Reshaping a minibinder against a ketosteroid isomerase homolog

We start with a helical minibinder of 65 residues, set against a ketosteroid isomerase homolog from Pseudomonadota. The structures and the changes in binding that follow are all computed, and none is measured.

The target: MPDRRSILRSPLALTAGMLAVSFMAPLQAQAVAPSGASAVREAEIAFAATMAKRDFKAFAEFVAEDAIFINGSKPLRGRAAVLAEWKRFFDGAEAPFSWAPDLVEALPDGTLAYSTGPVHAKGKLVARFASTWRLDPDGRWRVVFDNGSDVCDCKR

The starting design: SETLLQQYNRIRRRGGPHAEREAREALRRFQRYYERNKHHGNQHEMDELKDNIEILKTLLMLFFP

Structure prediction before any mutation:
């Protein structure tokens, strides 16, 4: 009867015979999963890139179905409301503004995060954004709250 | 002489039920000034004003949807 221990011990069965070879395994196997903050920073950058690329369909994929965008006195509740109002930013060939994260924090369990950073238009700092991100069951990070405040260079 | 963006920022900070109307009125005043002067004014000033007008249009879409 074959020894169950030998079957269970090697997903790569007989790999090995590889007795002391540091060949590949440690380095290739060490691809580190991004931390929650790193993953959200990448998601925020990709989200901002949809505006730069004029890709409204990709933009929509980052917006949670239950998202609330609070960019002034009137909240936009739900993905459909957000998309109805934000579509007009994608109408022209040139993006009307850009943003990037300069702070990202994730909760320890890695399912909720916060990002904030500058917003520029015509080369000027015009606002800051703040976004709350959720890791959805399908493994994707999506924006659930979005808020902006203007910061005008009003000197002179 | 307060710039358009300075007027907008002051209106936003003050807030109130008339903030959107006041911001749009300021935008219209500066747009008319730009149209009247774009061919005769200092080119640098007119280019900067044009940029500020476009910035304010964007901010109004963002903050007063």

The binder's third helix makes most of the contact, running from the target's Lys122 and Lys124 toward its Arg88 and Phe89, while the first helix reaches target Asp150 and Cys152. Each variant changes the best design so far, which we call the template.

1. We begin with Pro65Tyr, at the binder's tip, where proline rests on target Glu85. When this change is modeled, the complex is essentially unaffected. Tyrosine adds contact with target Leu76 and Lys74 and hydrogen-bonds to the latter's backbone, but extra contact at this edge apparently counts for little. We keep proline.

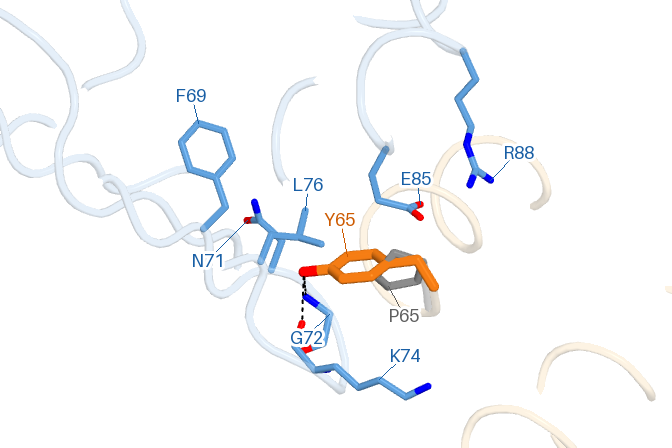
Pro65Tyr near target Lys74, Leu76 and Glu85, with the old side chain gray, the new one orange and target residues blue. Dashes in these pictures mark polar contacts in a single prediction; the text follows the consensus of the predictions, so the two can differ.

2. Next come Glu48Met, Met61Tyr and Phe64His. In the third helix, Glu48 pairs with target Lys124, and Met61 lies against target Arg88 and Phe89, its backbone hydrogen-bonded to Arg88. Phe64, just beyond, has no lasting partner. The predicted effect on binding is strongly detrimental. The salt bridge and that hydrogen bond disappear, although binder Phe63 gains a backbone bond to target Gly72. Either loss could matter, and the template stands.

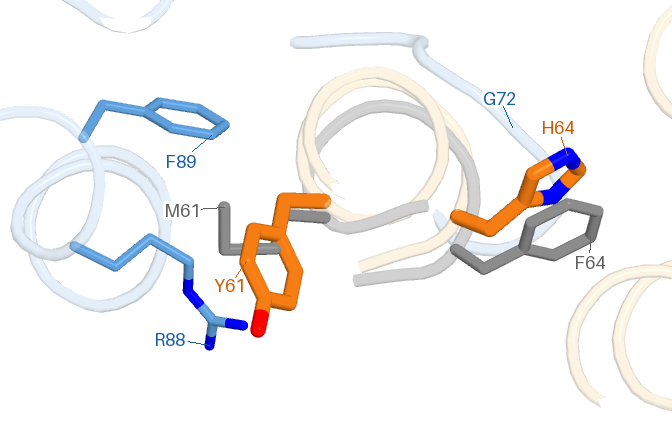
Met61Tyr and Phe64His beside target Gly72, Arg88 and Phe89.

3. Ile55Tyr replaces a third-helix residue nestled against target Ala121, Lys122 and Lys124. The predicted outcome for engagement of the target is a large loss. The variant cannot be placed reliably, so we have no new contacts to read. Perhaps the ring is too bulky for a spot that fits isoleucine, which stays.

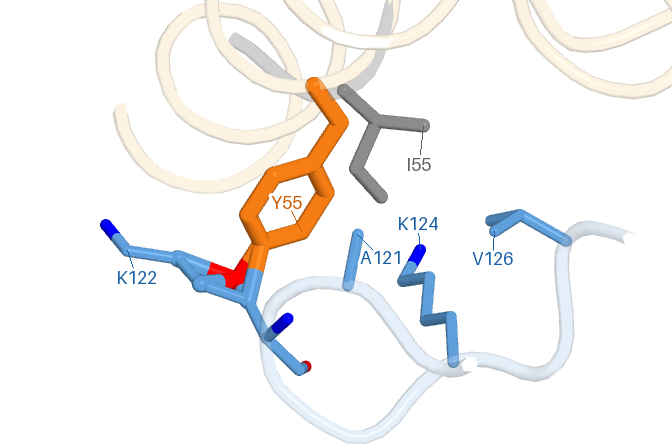
Ile55Tyr beside target Ala121, Lys122, Lys124 and Val126.

4. Gln43Ser alters a third-helix residue with no regular hold on the target. When it is modeled, the complex is about as stable as before. Serine finds no partner either, which probably explains the indifference. The template is unchanged.

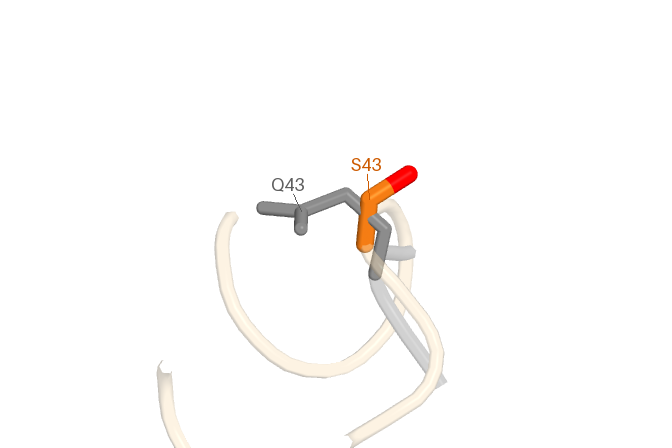
Gln43Ser, with no target residue near enough to draw.

5. Asn9Phe sits in the first helix, where asparagine only grazes target Asp150, Cys152 and Cys154. The computed effect on binding is favorable. Phenylalanine settles against target Asp150, Val151 and Cys152, and its broad nonpolar ring likely covers surface that the small amide left open. This variant becomes the template.

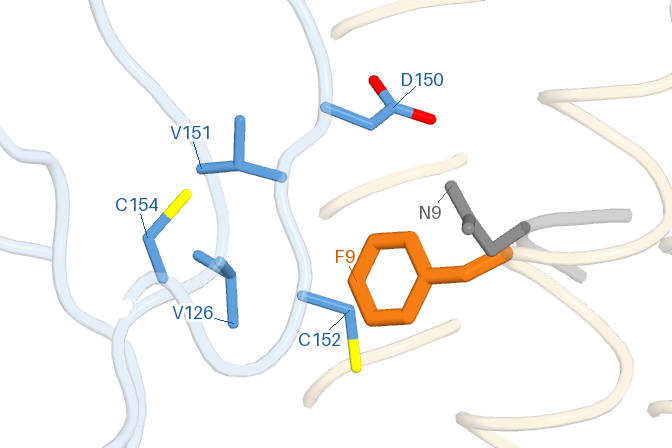
Asn9Phe among target Val126, Asp150, Val151, Cys152 and Cys154.

6. One turn along is Arg12His, where arginine leans on target Asp150 and forms a salt bridge with it. The predicted outcome is a loss of engagement. Histidine still hydrogen-bonds to Asp150, but the salt bridge goes, as does binder Tyr8's hydrogen bond to the same aspartate. A shorter, mostly uncharged side chain seems a poor substitute, so arginine stays.

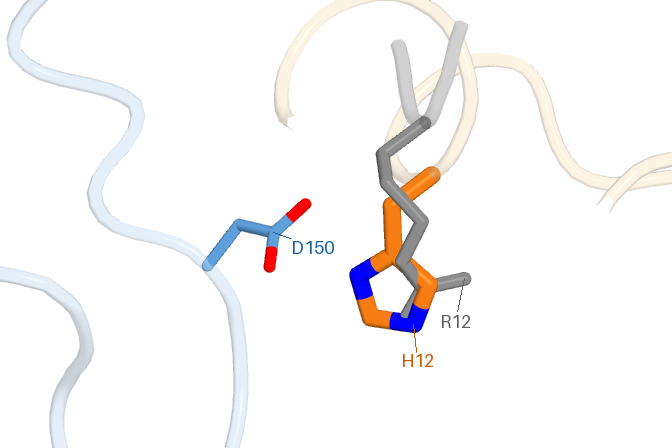
Arg12His next to target Asp150.

7. Now we combine Gln6Glu, Gln31Glu and Leu62Met. The glutamines, in the first and second helices, make no sustained target contact, while Leu62, in the third, meets target Trp86, Phe89 and Phe97. When the trio is modeled, the complex is largely unaffected. The glutamates remain unpartnered and methionine keeps only Phe97, suggesting some latitude in how this aromatic patch is covered. We adopt none of them.

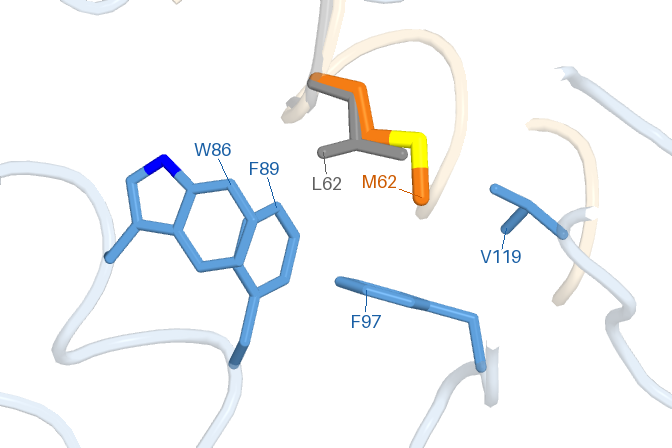
Leu62Met facing target Trp86, Phe89, Phe97 and Val119.

8. Leu62Met appears again, with Ala23Ile and Asn52Asp. Leu62 faces the same aromatic patch, Ala23 in the second helix is off the interface, and Asn52 in the third hydrogen-bonds to target Lys124. The predicted effect is favorable. Asp52 now forms a salt bridge with Lys124, Met62 touches target Phe89 and Phe97, and Ile23 stays clear of the target. The charge pair is a plausible cause, but no variant isolates it. All three changes enter the template.

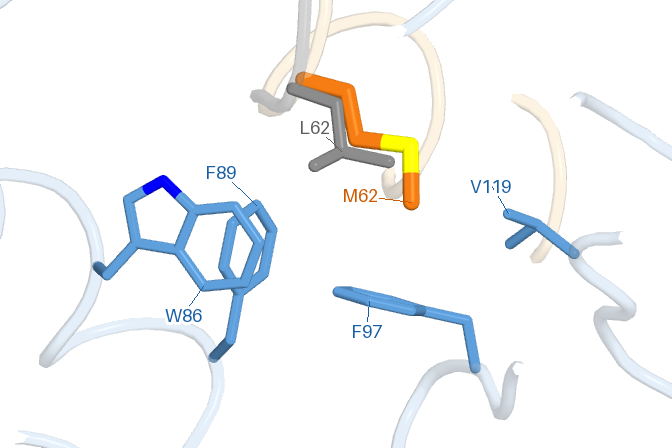
Leu62Met with target Trp86, Phe89, Phe97 and Val119 around it.

9. Arg12Lys swaps one positive side chain for another at the salt bridge to target Asp150. The computed outcome for engagement is a loss. Lysine preserves the bridge, though binder Phe9 loses touch with target Val126. Charge alone is apparently insufficient, and arginine's reach and flat tip may help position the helix. We retain arginine.

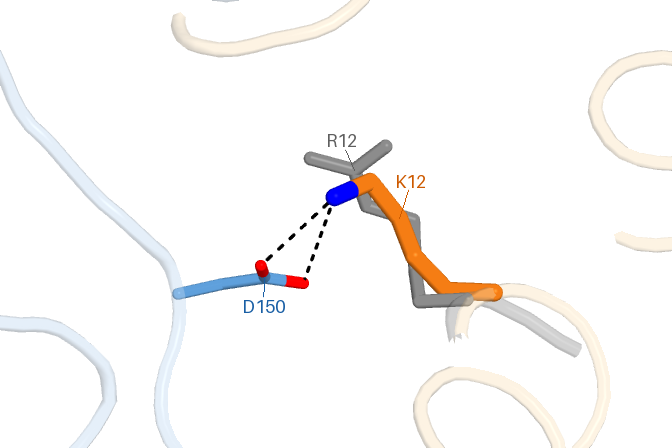
Arg12Lys opposite target Asp150.

10. Phe63Glu changes the end of the third helix, where the ring lies on target Asn71, Gly148, Ser149 and Asp150. When it is modeled, the complex is destabilized. The new residue makes backbone hydrogen bonds with target Ser73, but the ring's contacts vanish, and binder Tyr8 and Phe9 release Asp150. Trading a nonpolar cover for a negative charge near that aspartate is the likely cost. Phenylalanine stays.

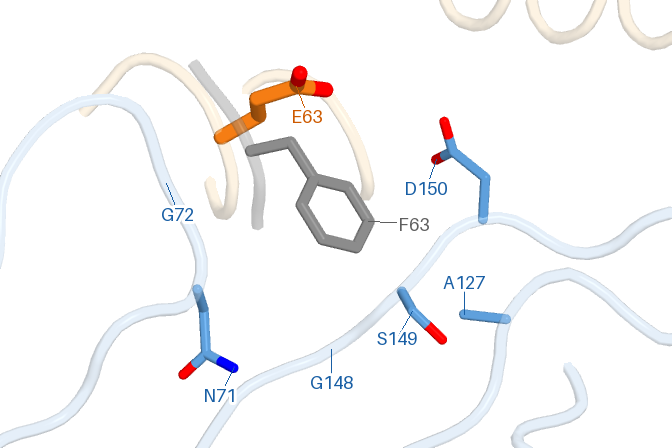
Phe63Glu near target Asn71, Gly148, Ser149 and Asp150.

11. Thr58Val concerns a third-helix residue resting on target Phe97. The predicted effect on binding is neutral. Valine has nearly the same shape and makes the same contact, so the hydroxyl seems dispensable. The template keeps threonine.

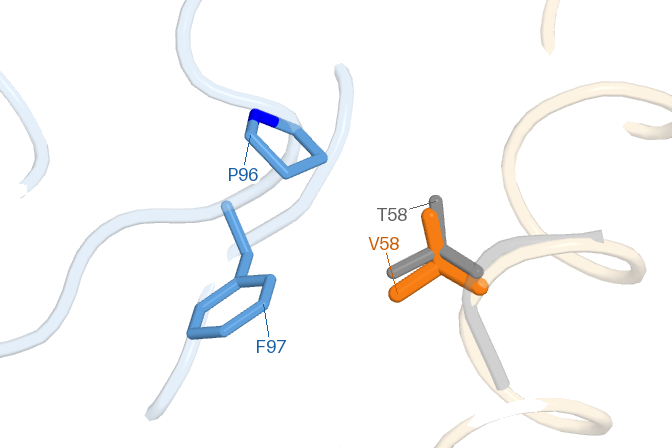
Thr58Val beside target Pro96 and Phe97.

12. Here we have Arg12Tyr, Met61Gln and Pro65Asp. Arg12 bridges to target Asp150, Met61 holds target Arg88 and Phe89, and Pro65 brushes target Glu85 and Arg88. The predicted outcome is a severe loss of engagement. No trustworthy binding arrangement emerges. Removing arginine is suspect, given the earlier substitutions, but we cannot divide the blame. The variant is dropped.

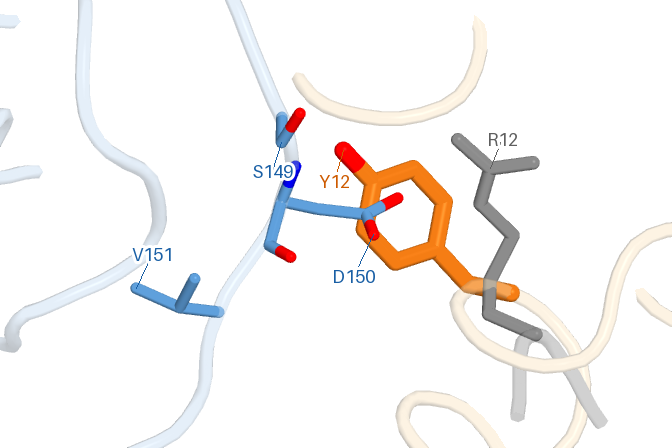
Arg12Tyr near target Ser149, Asp150 and Val151, with the variant laid onto the earlier design's pose.

13. Asp51Gln changes a third-helix residue lying against target Lys122. When it is modeled, the complex is destabilized. Glutamine keeps the contact, and binder Glu54 even gains a salt bridge to Lys122, so the contacts do not explain the result. Less negative charge beside the target's lysines may be responsible. Aspartate stays.

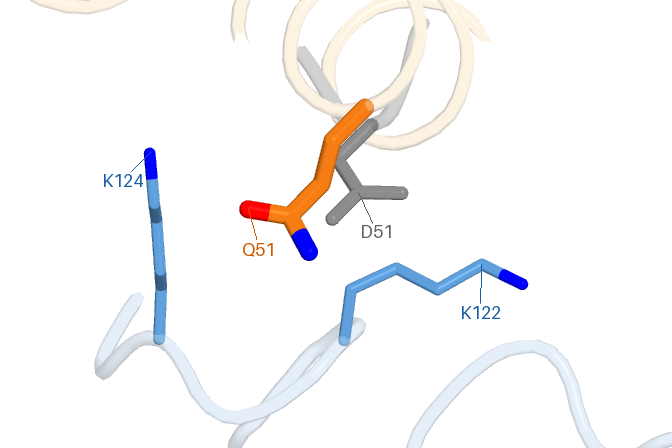
Asp51Gln near target Lys122 and Lys124.

14. Arg12Lys, Gln43Ser and Thr58Val now come together. Arg12 pairs with target Asp150, Gln43 is unengaged, and Thr58 touches target Phe97. The computed effect is detrimental. Lysine keeps the salt bridge and valine adds target Pro96, but binder Phe9 and Leu59 both leave target Val126. Of the three, only Arg12Lys was unfavorable alone, making it the likeliest cause. The template stands.

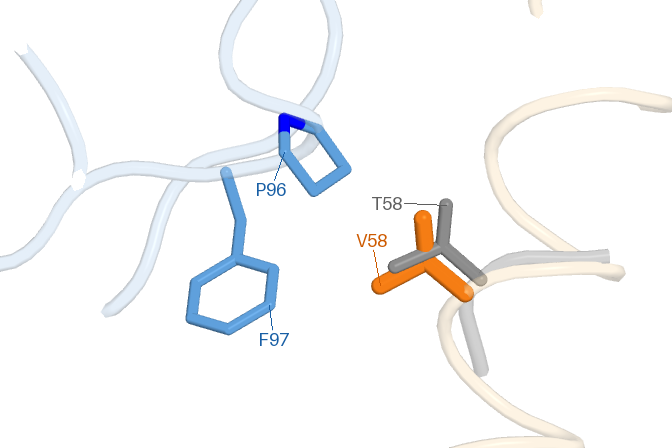
Thr58Val against target Pro96 and Phe97.

15. Leu5Val shortens a first-helix residue that by now only skims target Lys124. The predicted outcome for engagement is an improvement. Valine has no persistent target contact, and binder Glu48 loses its salt bridge to Lys124, so the contacts offer no explanation. We take this variant as the template.

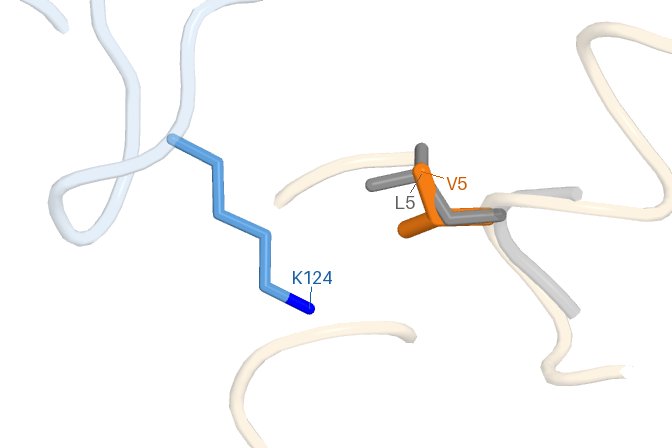
Leu5Val near target Lys124.

16. Consider Tyr8Gln, Glu54Leu and Met62Gly. Tyr8 hydrogen-bonds to target Asp150, Glu54 lies against target Lys122, and Met62 touches target Phe97. When these are modeled, the complex is greatly destabilized. The binder adopts a different pose, with Gln8 detached, Leu54 still on Lys122 and Gly62 scarcely reaching target Glu85 and Phe89. Losing a hydrogen bond, a charge and a nonpolar side chain together probably removes too much, and glycine may also loosen the helix. None is kept.

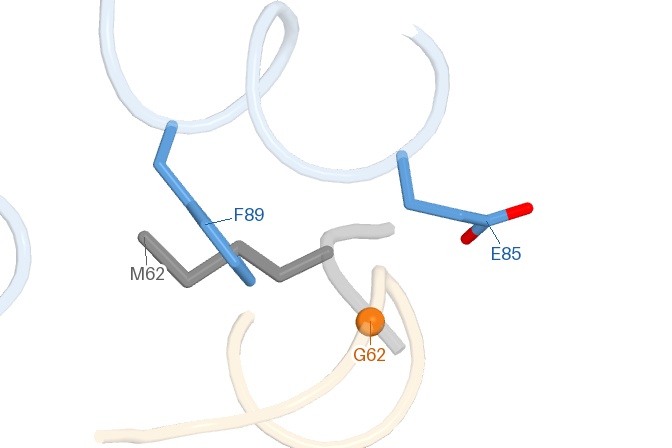
Met62Gly near target Glu85 and Phe89, with the old binder laid onto the new pose.

17. Asp52Phe, Met62Tyr and Phe63Tyr all fall in the third helix. Asp52 pairs with target Lys124, Met62 meets target Phe97, and Phe63 covers target Ala127 and Gly148 through Asp150. The predicted effect is strongly detrimental. The tyrosines hydrogen-bond to the backbone of target Gly148 and Ser149, but the pose shifts, Phe52 finds no partner, and binder Tyr8 lets go of Asp150. The added bulk may displace the binder, though no single change can be blamed. We keep the template.

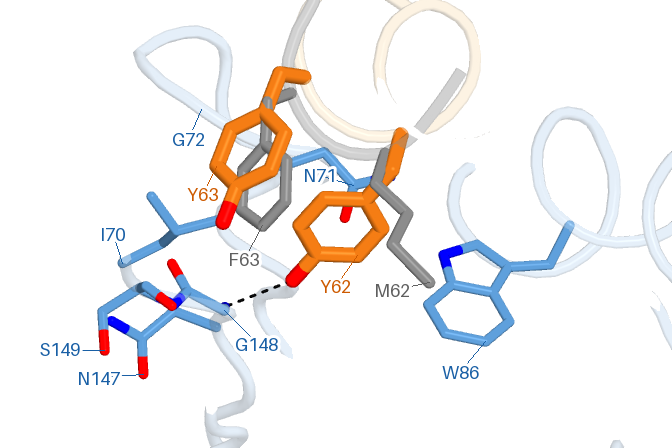
Met62Tyr and Phe63Tyr near target Asn71, Gly72, Trp86, Gly148 and Ser149.

The best design is therefore variant 15, carrying Leu5Val, Asn9Phe, Ala23Ile, Asn52Asp and Leu62Met. It is predicted to bind far better than the start, and its interface is modeled with confidence.

Its sequence: SETLVQQYFRIRRRGGPHAEREIREALRRFQRYYERNKHHGNQHEMDELKDDIEILKTLLMMFFP

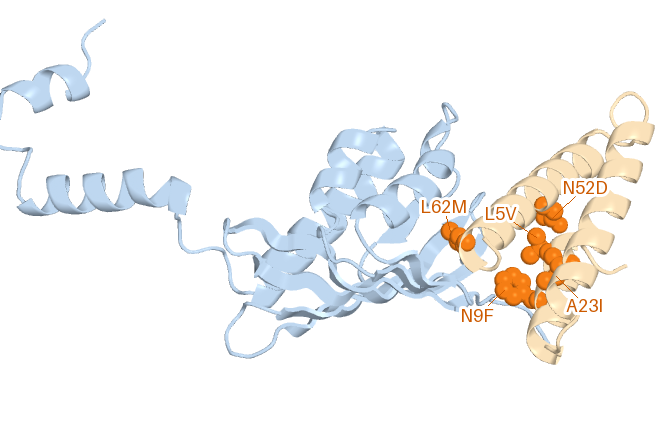
The final complex, with the target pale blue, the binder pale orange and side chains that differ from the start as orange spheres.

So what does this target want? Around its Asp150, the predictions favor arginine at binder position 12, a hydrogen-bonding tyrosine at 8, and phenylalanines at 9 and 63. Facing its Lys122 and Lys124, they favor a compact isoleucine at 55 amid acidic residues at 51, 52 and 54, although only 51 and 55 were tested alone. Its Phe89 and Phe97 are served by methionine at 61, leucine or methionine at 62, and threonine or valine at 58, while Leu59 covers target Val126. Away from these anchors, they prefer valine to leucine at 5.

The predictions argue against replacing Arg12, even with lysine, and against tyrosine at 55, glutamine at 51 or glutamate at 63. They also give little reward for new hydrogen bonds near the binder's tip, especially when established contacts are given up to make them.